# Mutations in a minibinder against a Lacticaseibacillus Nudix protein

The target is a Nudix hydrolase domain-containing protein from Lacticaseibacillus.

Target sequence: MHIVGTARRRDTLPAGTFHLAVACILFDERGNVLVQQRSLHKLSHPGAWELGAGGSALRGEDGPAAATREVQEEMQLAVSVPRTAMFARDFYSTWIEEWFVVQSTIALADVHMQVSEVAQVKLLTLADARKLLTAAGINGQVARLDAAAALLGLS

Starting binder: MRERLFALFDRVLRQMYPGVSDEEVDALFDEAWDGPARPDLLKFADNPNDDKPREFLFSFLRMLQ

Predicted structure:
Amino acid sequence: MHIVGTARRRDTLPAGTFHLAVACILFDERGNVLVQQRSLHKLSHPGAWELGAGGSALRGEDGPAAATREVQEEMQLAVSVPRTAMFARDFYSTWIEEWFVVQSTIALADVHMQVSEVAQVKLLTLADARKLLTAAGINGQVARLDAAAALLGLS
Amino acid sequence: MRERLFALFDRVLRQMYPGVSDEEVDALFDEAWDGPARPDLLKFADNPNDDKPREFLFSFLRMLQ
Repeated sequence: MHIVGTARRRDTLPAGTFHLAVACILFDERGNVLVQQRSLHKLSHPGAWELGAGGSALRGEDGPAAATREVQEEMQLAVSVPRTAMFARDFYSTWIEEWFVVQSTIALADVHMQVSEVAQVKLLTLADARKLLTAAGINGQVARLDAAAALLGLS
Repeated sequence: MRERLFALFDRVLRQMYPGVSDEEVDALFDEAWDGPARPDLLKFADNPNDDKPREFLFSFLRMLQ
């Protein structure tokens, strides 16, 4: 598969398989971070808390396009995610995950969750988000949170 | 090997989704084991730390979206 604009040539996958996933950490203008409790579409129970919004890139989407679309689809937030917002890549055998961070005006009342994918959202201070993720045993996302906050000058 | 990986997958997935059913765990594991994610799943046999399996599962679930 050759449809994920930023995939390296050796990462070509069989037809119908996506090469690129994205995750976008969202901060509001006061430095609070959006966290979500994801729902798997086939599971009836909400999952662990995690950072931001994300998913797989569609055919022809690069990382910024996919991140912009996922934020719109999952949160109904019209936030443009530029290439310069990318701060990390994770490499798996058959896909790449690109991480983005943006800071934008976010009012929690304006977040409209796509309930098939998102069970709950919160805006938390950096300290409270760290506590939540640590308590949930998601220490890898704490490292991502800290890196993102540092890039925005919030830590 | 497969049995050890299933045990790790099962434990970590239930920590992430406490209400998940046995059938759902089996289906998600089979999708990882029988699909393009198997090489990444195999790497976790050598890692007793749950952080790496959790990061894999978050990314894998995003890929399934």

All structures and binding effects described here are computed predictions, not experimental measurements.

Mutant 1 is E24A+R62S. Binder E24, in helix 2, rests against target L43. R62, in helix 4, forms salt bridges with target E50 and E97 and lies along A23, G54 and G55. The pair is predicted to be strongly deleterious. No reliable pose emerges, possibly because serine cannot pair with those acids, though either mutation could be responsible.

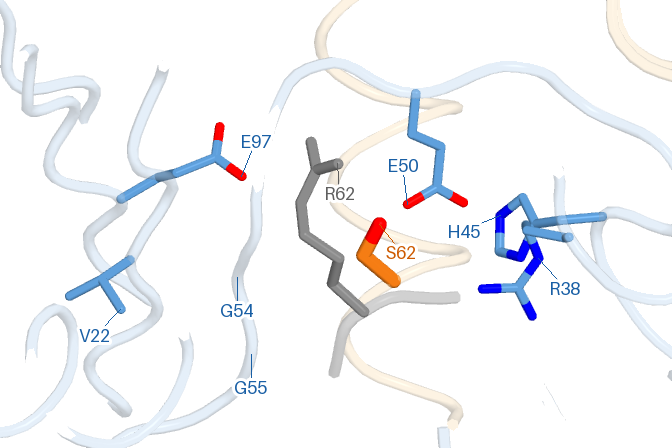
R62S near target R38, E50 and E97, with the old side chain gray, the new one orange and target residues blue. Throughout, dashed lines are the polar contacts of just the one model drawn; the text follows the consensus of the predictions, so the two can differ.

Mutant 2 is E24Q+F60I. E24 touches target L43, and F60, in helix 4, leans on target W95. Computed binding falls sharply, and the binder's placement becomes uncertain. Isoleucine may be a poor substitute for a ring against tryptophan, but its effect is not isolated here.

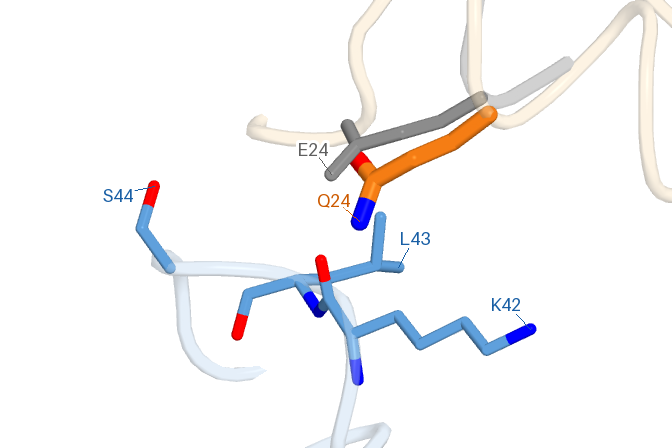
E24Q overlaid on the parent pose, beside target K42, L43 and S44.

Mutant 3 is R62V+Q65M. R62 pairs with target E50 and E97, while the terminal Q65 only grazes the region around target R38 and E117. The calculation strongly disfavors the combination. It yields no dependable structure, and the missing positive charge is a plausible cause.

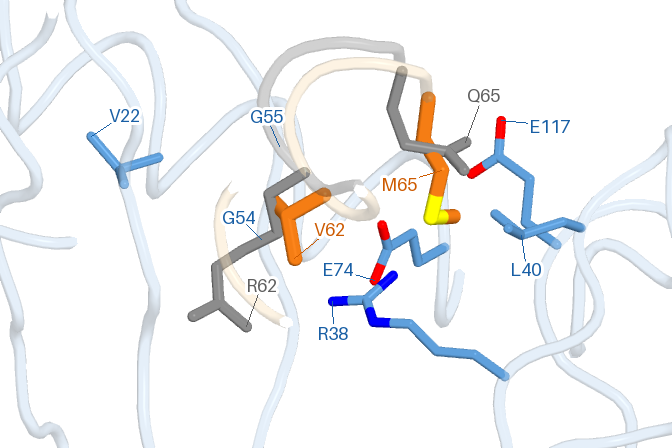
R62V+Q65M with target R38, L40, E74 and E117.

Mutant 4 is F56V+R62D. F56, in helix 4, sits against target Y92 and W95, and R62 faces the target's acidic pair. Affinity is expected to drop greatly. The pose is unresolved, but aspartate would probably repel the glutamates, and valine would cover less aromatic surface.

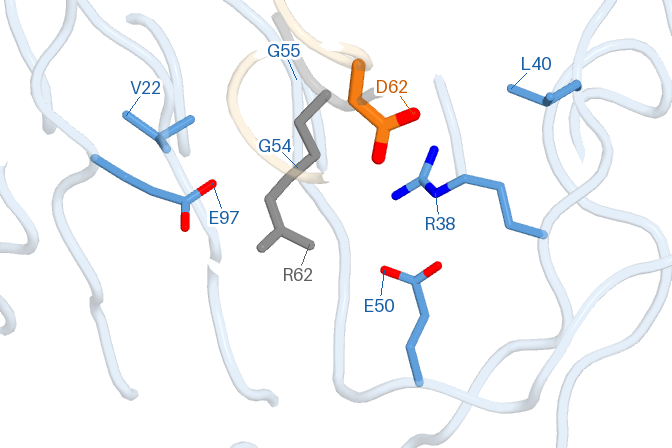
R62D overlaid on the parent pose, near target R38, E50 and E97.

Mutant 5 is M16L. This helix 1 residue makes a backbone-to-backbone hydrogen bond with target A48. The mutation is predicted to be neutral. That bond survives, as suits a main-chain contact, and binder D51 gains a hydrogen bond to target N139. The parent sequence stays.

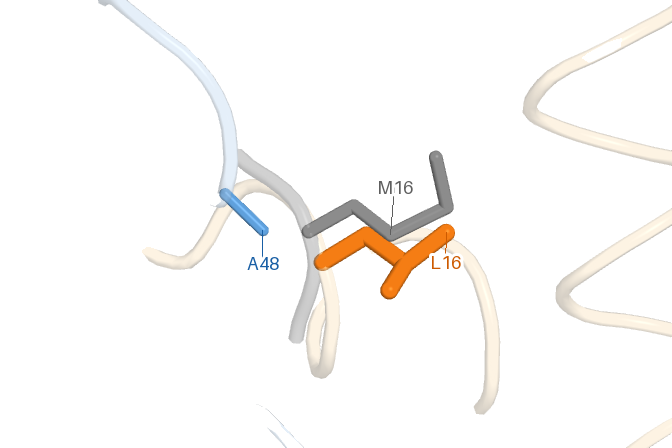
M16L beside target A48.

Mutant 6 is E55K+M63Q, both in helix 4. E55 lies against target G140, and M63 against target A21 and W95. Computed binding goes down. Without a trustworthy pose, the charge reversal and the polar amide on a nonpolar patch are both suspects.

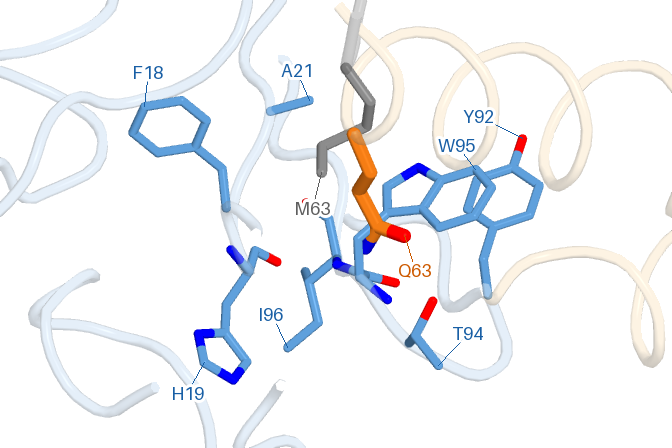
M63Q overlaid on the parent pose, near target H19, A21 and W95.

Mutant 7 is E24M, at the contact with target L43. Predicted affinity is about unchanged. Methionine touches target H41 instead, binder E55 gains a hydrogen bond to the target G140 backbone, and binder Y17 loses target P46. Glutamate appears dispensable here, but the mutation is not kept.

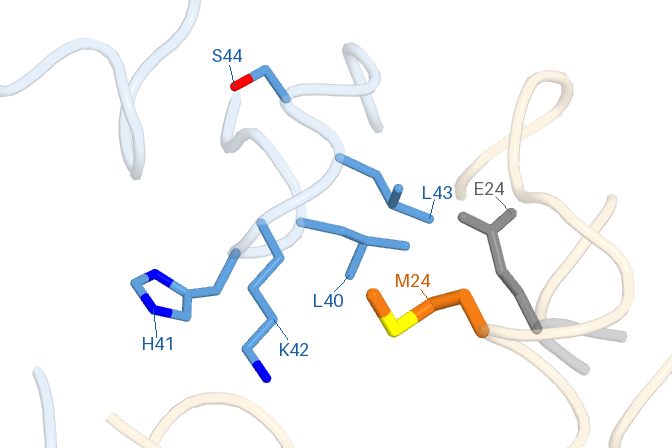
E24M beside target H41, K42 and L43.

Mutant 8 is R62Y+M63Q. These neighbors engage the target's E50/E97 pair and its A21/W95 patch, respectively. The result is predicted to be highly deleterious. No clear binding mode remains, perhaps because tyrosine lacks the charge and glutamine is too polar.

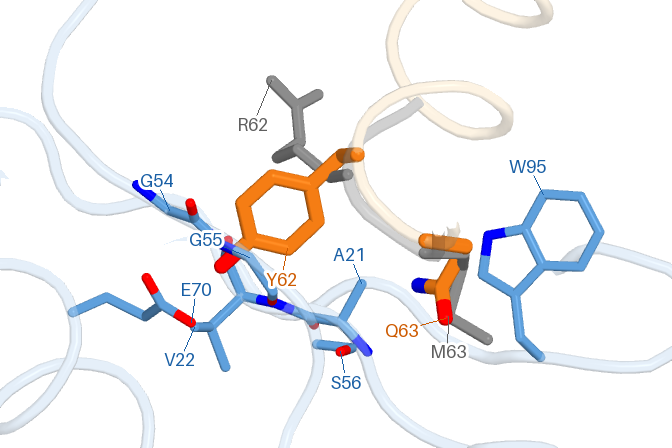
R62Y+M63Q overlaid on the parent pose, with target A21, G54, G55 and W95.

Mutant 9 is A37T+S59H+L61W. A37, in helix 3, touches target W95. In helix 4, S59 hydrogen-bonds to target W95 and E97, and L61 meets target L40. Computed binding drops steeply, with no credible pose. Every replacement is larger, so crowding is a reasonable guess.

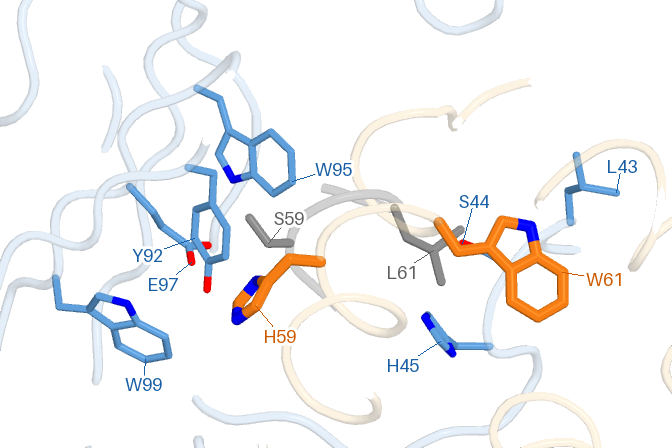
S59H+L61W with target L43, Y92, W95 and E97.

Mutant 10 is G19T+L61V+Q65K. Loop residue G19 brushes target H45, L61 contacts target L40, and Q65 is only loosely engaged. The set is predicted to be neutral and is not retained. K65 forms salt bridges with target E70, E74 and E117, and the T19 backbone hydrogen-bonds to target H45. These gains may be offset by K65 approaching the positive target R38, V61 scarcely reaching L40, and binder Y17 losing target P46.

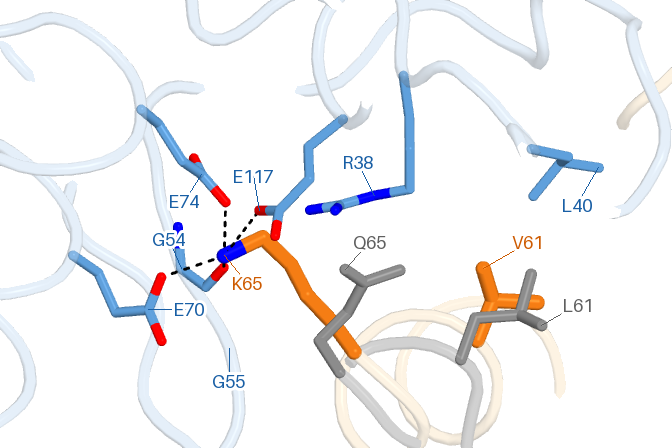
Q65K+L61V with target R38, L40, E70, E74 and E117.

Mutant 11 is Y17D+D40S. Loop residue Y17 nestles against target L40, L43, P46 and G47. Binder D40, in helix 3, hydrogen-bonds to the side chain and backbone of target S93. The pair is expected to reduce affinity severely. The complex is poorly defined, and losing either the ring or the carboxylate could explain it.

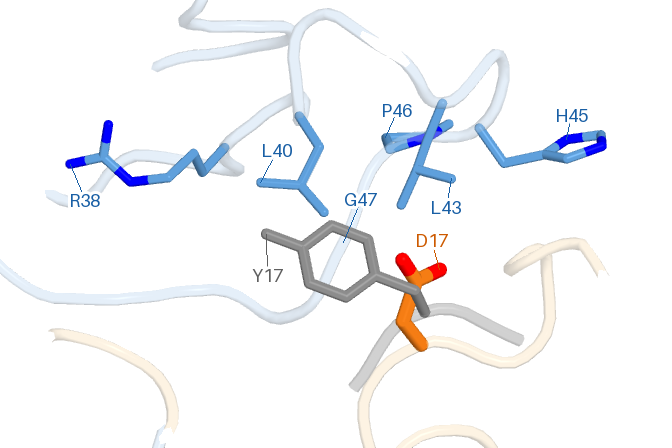
Y17D overlaid on the parent pose, among target L40, L43, P46 and G47.

Mutant 12 is E24P+D51N+F56M. E24 meets target L43, D51 in helix 4 skims target G137 and N139, and F56 contacts target Y92 and W95. This mutant is heavily disfavored by the calculation, and no firm pose is found. Proline may disrupt helix 2, or methionine may fit the target's rings poorly.

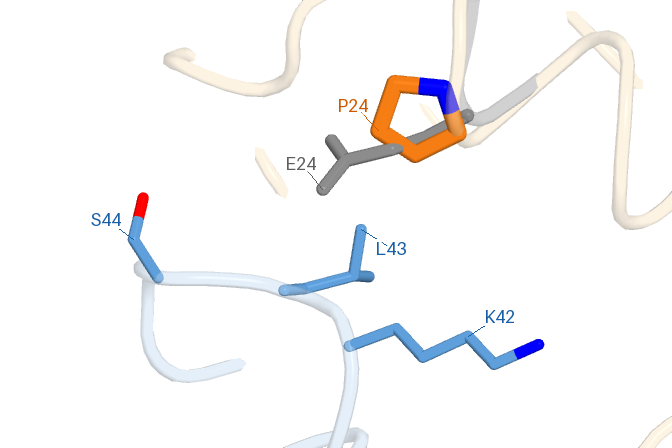
E24P overlaid on the parent pose, beside target K42, L43 and S44.

Mutant 13 is F60Y, at the ring that leans on target W95. It is predicted to be beneficial and becomes the parent sequence. Tyrosine keeps that contact, and binder Q65 gains a hydrogen bond to the target S39 backbone. The contacts show no direct role for the added hydroxyl.

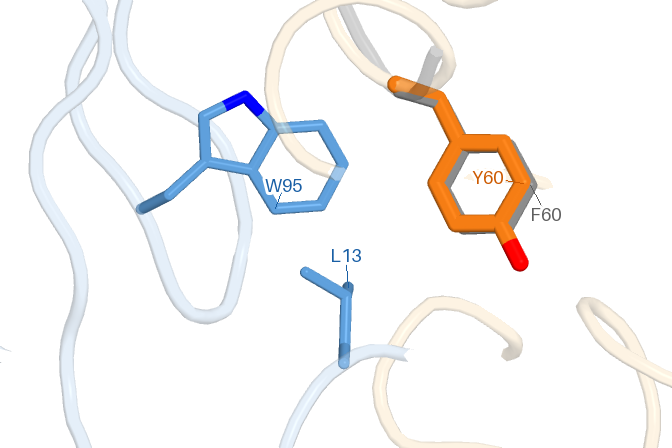
F60Y with target L13 and W95.

Mutant 14 is R54T+F58M, both in helix 4. R54 hydrogen-bonds to the target G137 backbone and touches I138, while F58 rests on target E50, I138 and Q141. Computed binding goes up, and both mutations join the parent sequence. T54 keeps only I138, and M58 keeps its predecessor's partners. Binder D51 gains contacts with target N139 and G140, and binder M16 with target A48, although Y17 loses target P46. Slimmer side chains may let the helix settle better, but neither earns the credit alone.

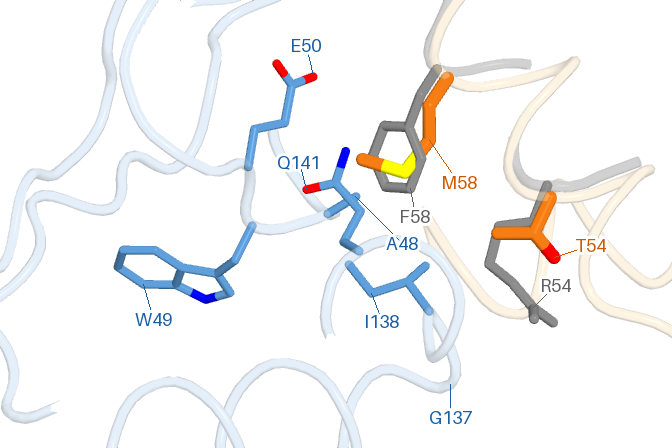
F58M+R54T with target E50, G137, I138 and Q141.

Mutant 15 is Y60I, at the contact with target W95. It is predicted to be strongly deleterious, leaving no reliable pose. Since phenylalanine and tyrosine both serve, this site probably needs a flat ring rather than hydrophobicity alone. That could also account for mutant 2.

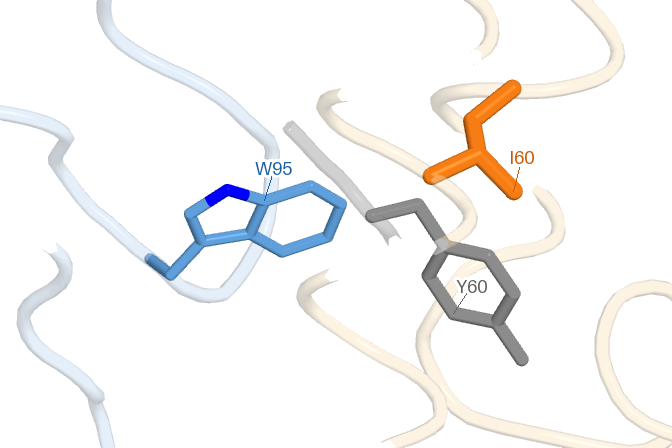
Y60I overlaid on the parent pose, beside target W95.

Mutant 16 is Y17T+Y60D. Y17 lies against target L40, L43, G47 and A48, and Y60 against target W95. A large loss of affinity is expected. The binder cannot be placed with confidence, and removing the ring at position 60 may be enough to explain this.

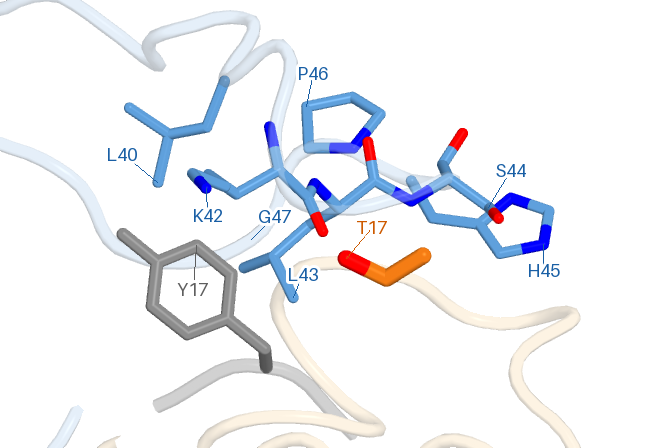
Y17T overlaid on the parent pose, near target L40, L43 and G47.

Mutant 17 is M63L. M63 now touches target L13, H19, A21 and W95. Computed binding holds level, and the parent sequence is unchanged. Leucine keeps these partners except H19. Binder Y17 regains target P46, while the recent contacts of binder M16 and D51 disappear. Either nonpolar side chain seems adequate.

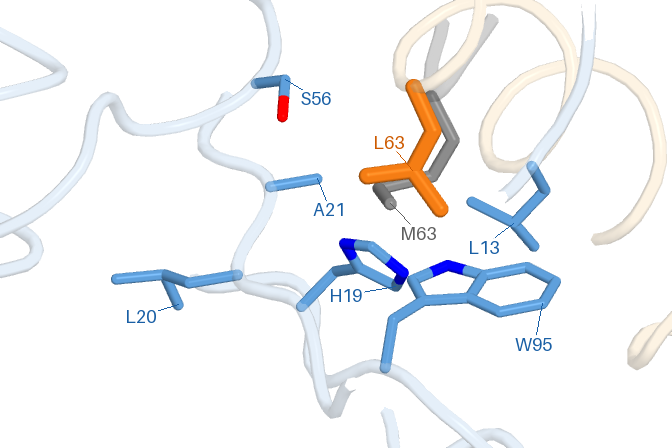
M63L with target L13, H19, A21 and W95.

Mutant 18 is M16L+P53F+Q65I. M16 contacts target A48, and P53, in helix 4, has no stable target partner. Q65 touches target L40 and hydrogen-bonds to S39 and H41. The combination is expected to enhance affinity and becomes the parent sequence. L16 keeps its backbone bond and reaches target I138, which binder T54 releases. I65 lies against target R38, L40 and E117, and binder Y17 regains target P46. F53 makes no lasting target contact, though replacing proline may steady the helix. M16L was neutral in an earlier background, and the individual contributions here are unresolved.

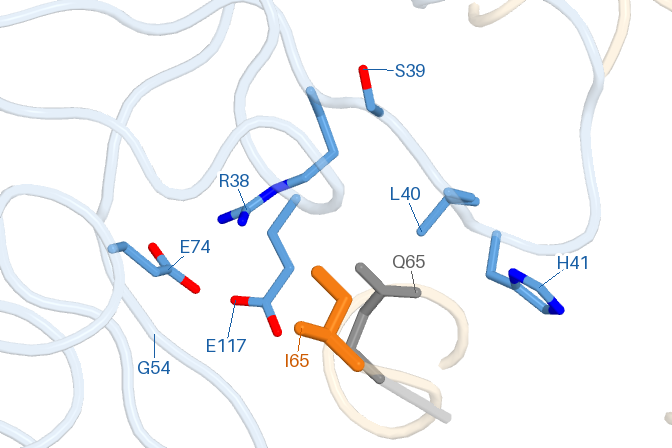
Q65I with target R38, L40, H41 and E117.

Mutant 19 is L28E+A37I+D40N. L28, in helix 2, contacts target K42 and L43. A37 touches target W95, and D40 hydrogen-bonds to target S93. The calculation strongly disfavors the set and gives no dependable pose. A lost nonpolar contact, crowding at W95 or weaker bonds to S93 could each contribute.

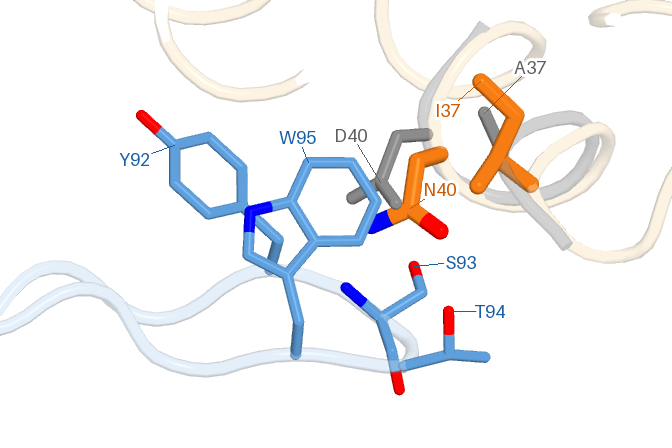
D40N+A37I overlaid on the parent pose, with target Y92, S93, T94 and W95.

The best design is mutant 18, which carries M16L+P53F+R54T+F58M+F60Y+Q65I. Its interface is confidently modelled, and its predicted binding is far better than that of the starting binder.

Final binder: MRERLFALFDRVLRQLYPGVSDEEVDALFDEAWDGPARPDLLKFADNPNDDKFTEFLMSYLRMLI

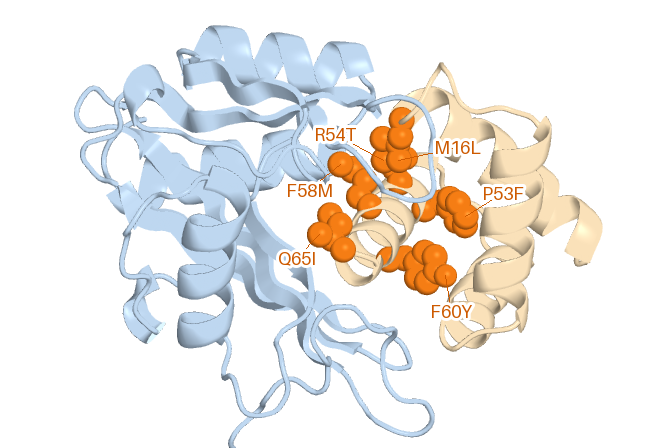
The final complex, with the target pale blue, the binder pale orange and side chains that differ from the start as orange spheres.

The predictions favor a binder that surrounds target W95 and its neighbor Y92. The clearest preference is a ring at binder position 60, with tyrosine ahead of phenylalanine and isoleucine strongly disfavored. Methionine or leucine suits position 63.

They also favor keeping binder R62 against target E50 and E97, S59 bonded to target W95 and E97, and D40 bonded to target S93. The same holds for binder F56 and the small A37 beside target W95, and for binder Y17 against the target's L40–G47 stretch. Every mutant altering one of these fares much worse in the calculation, but each carries other mutations, so no individual requirement is established.

Binder positions 16, 24, 54, 58 and 65 tolerate some change, and the best design places nonpolar L16 and M58 against target I138 and I65 against target L40. The calculations argue against removing the charge at 62, adding bulk at 37 or 59, and putting small or polar side chains in place of the interface rings.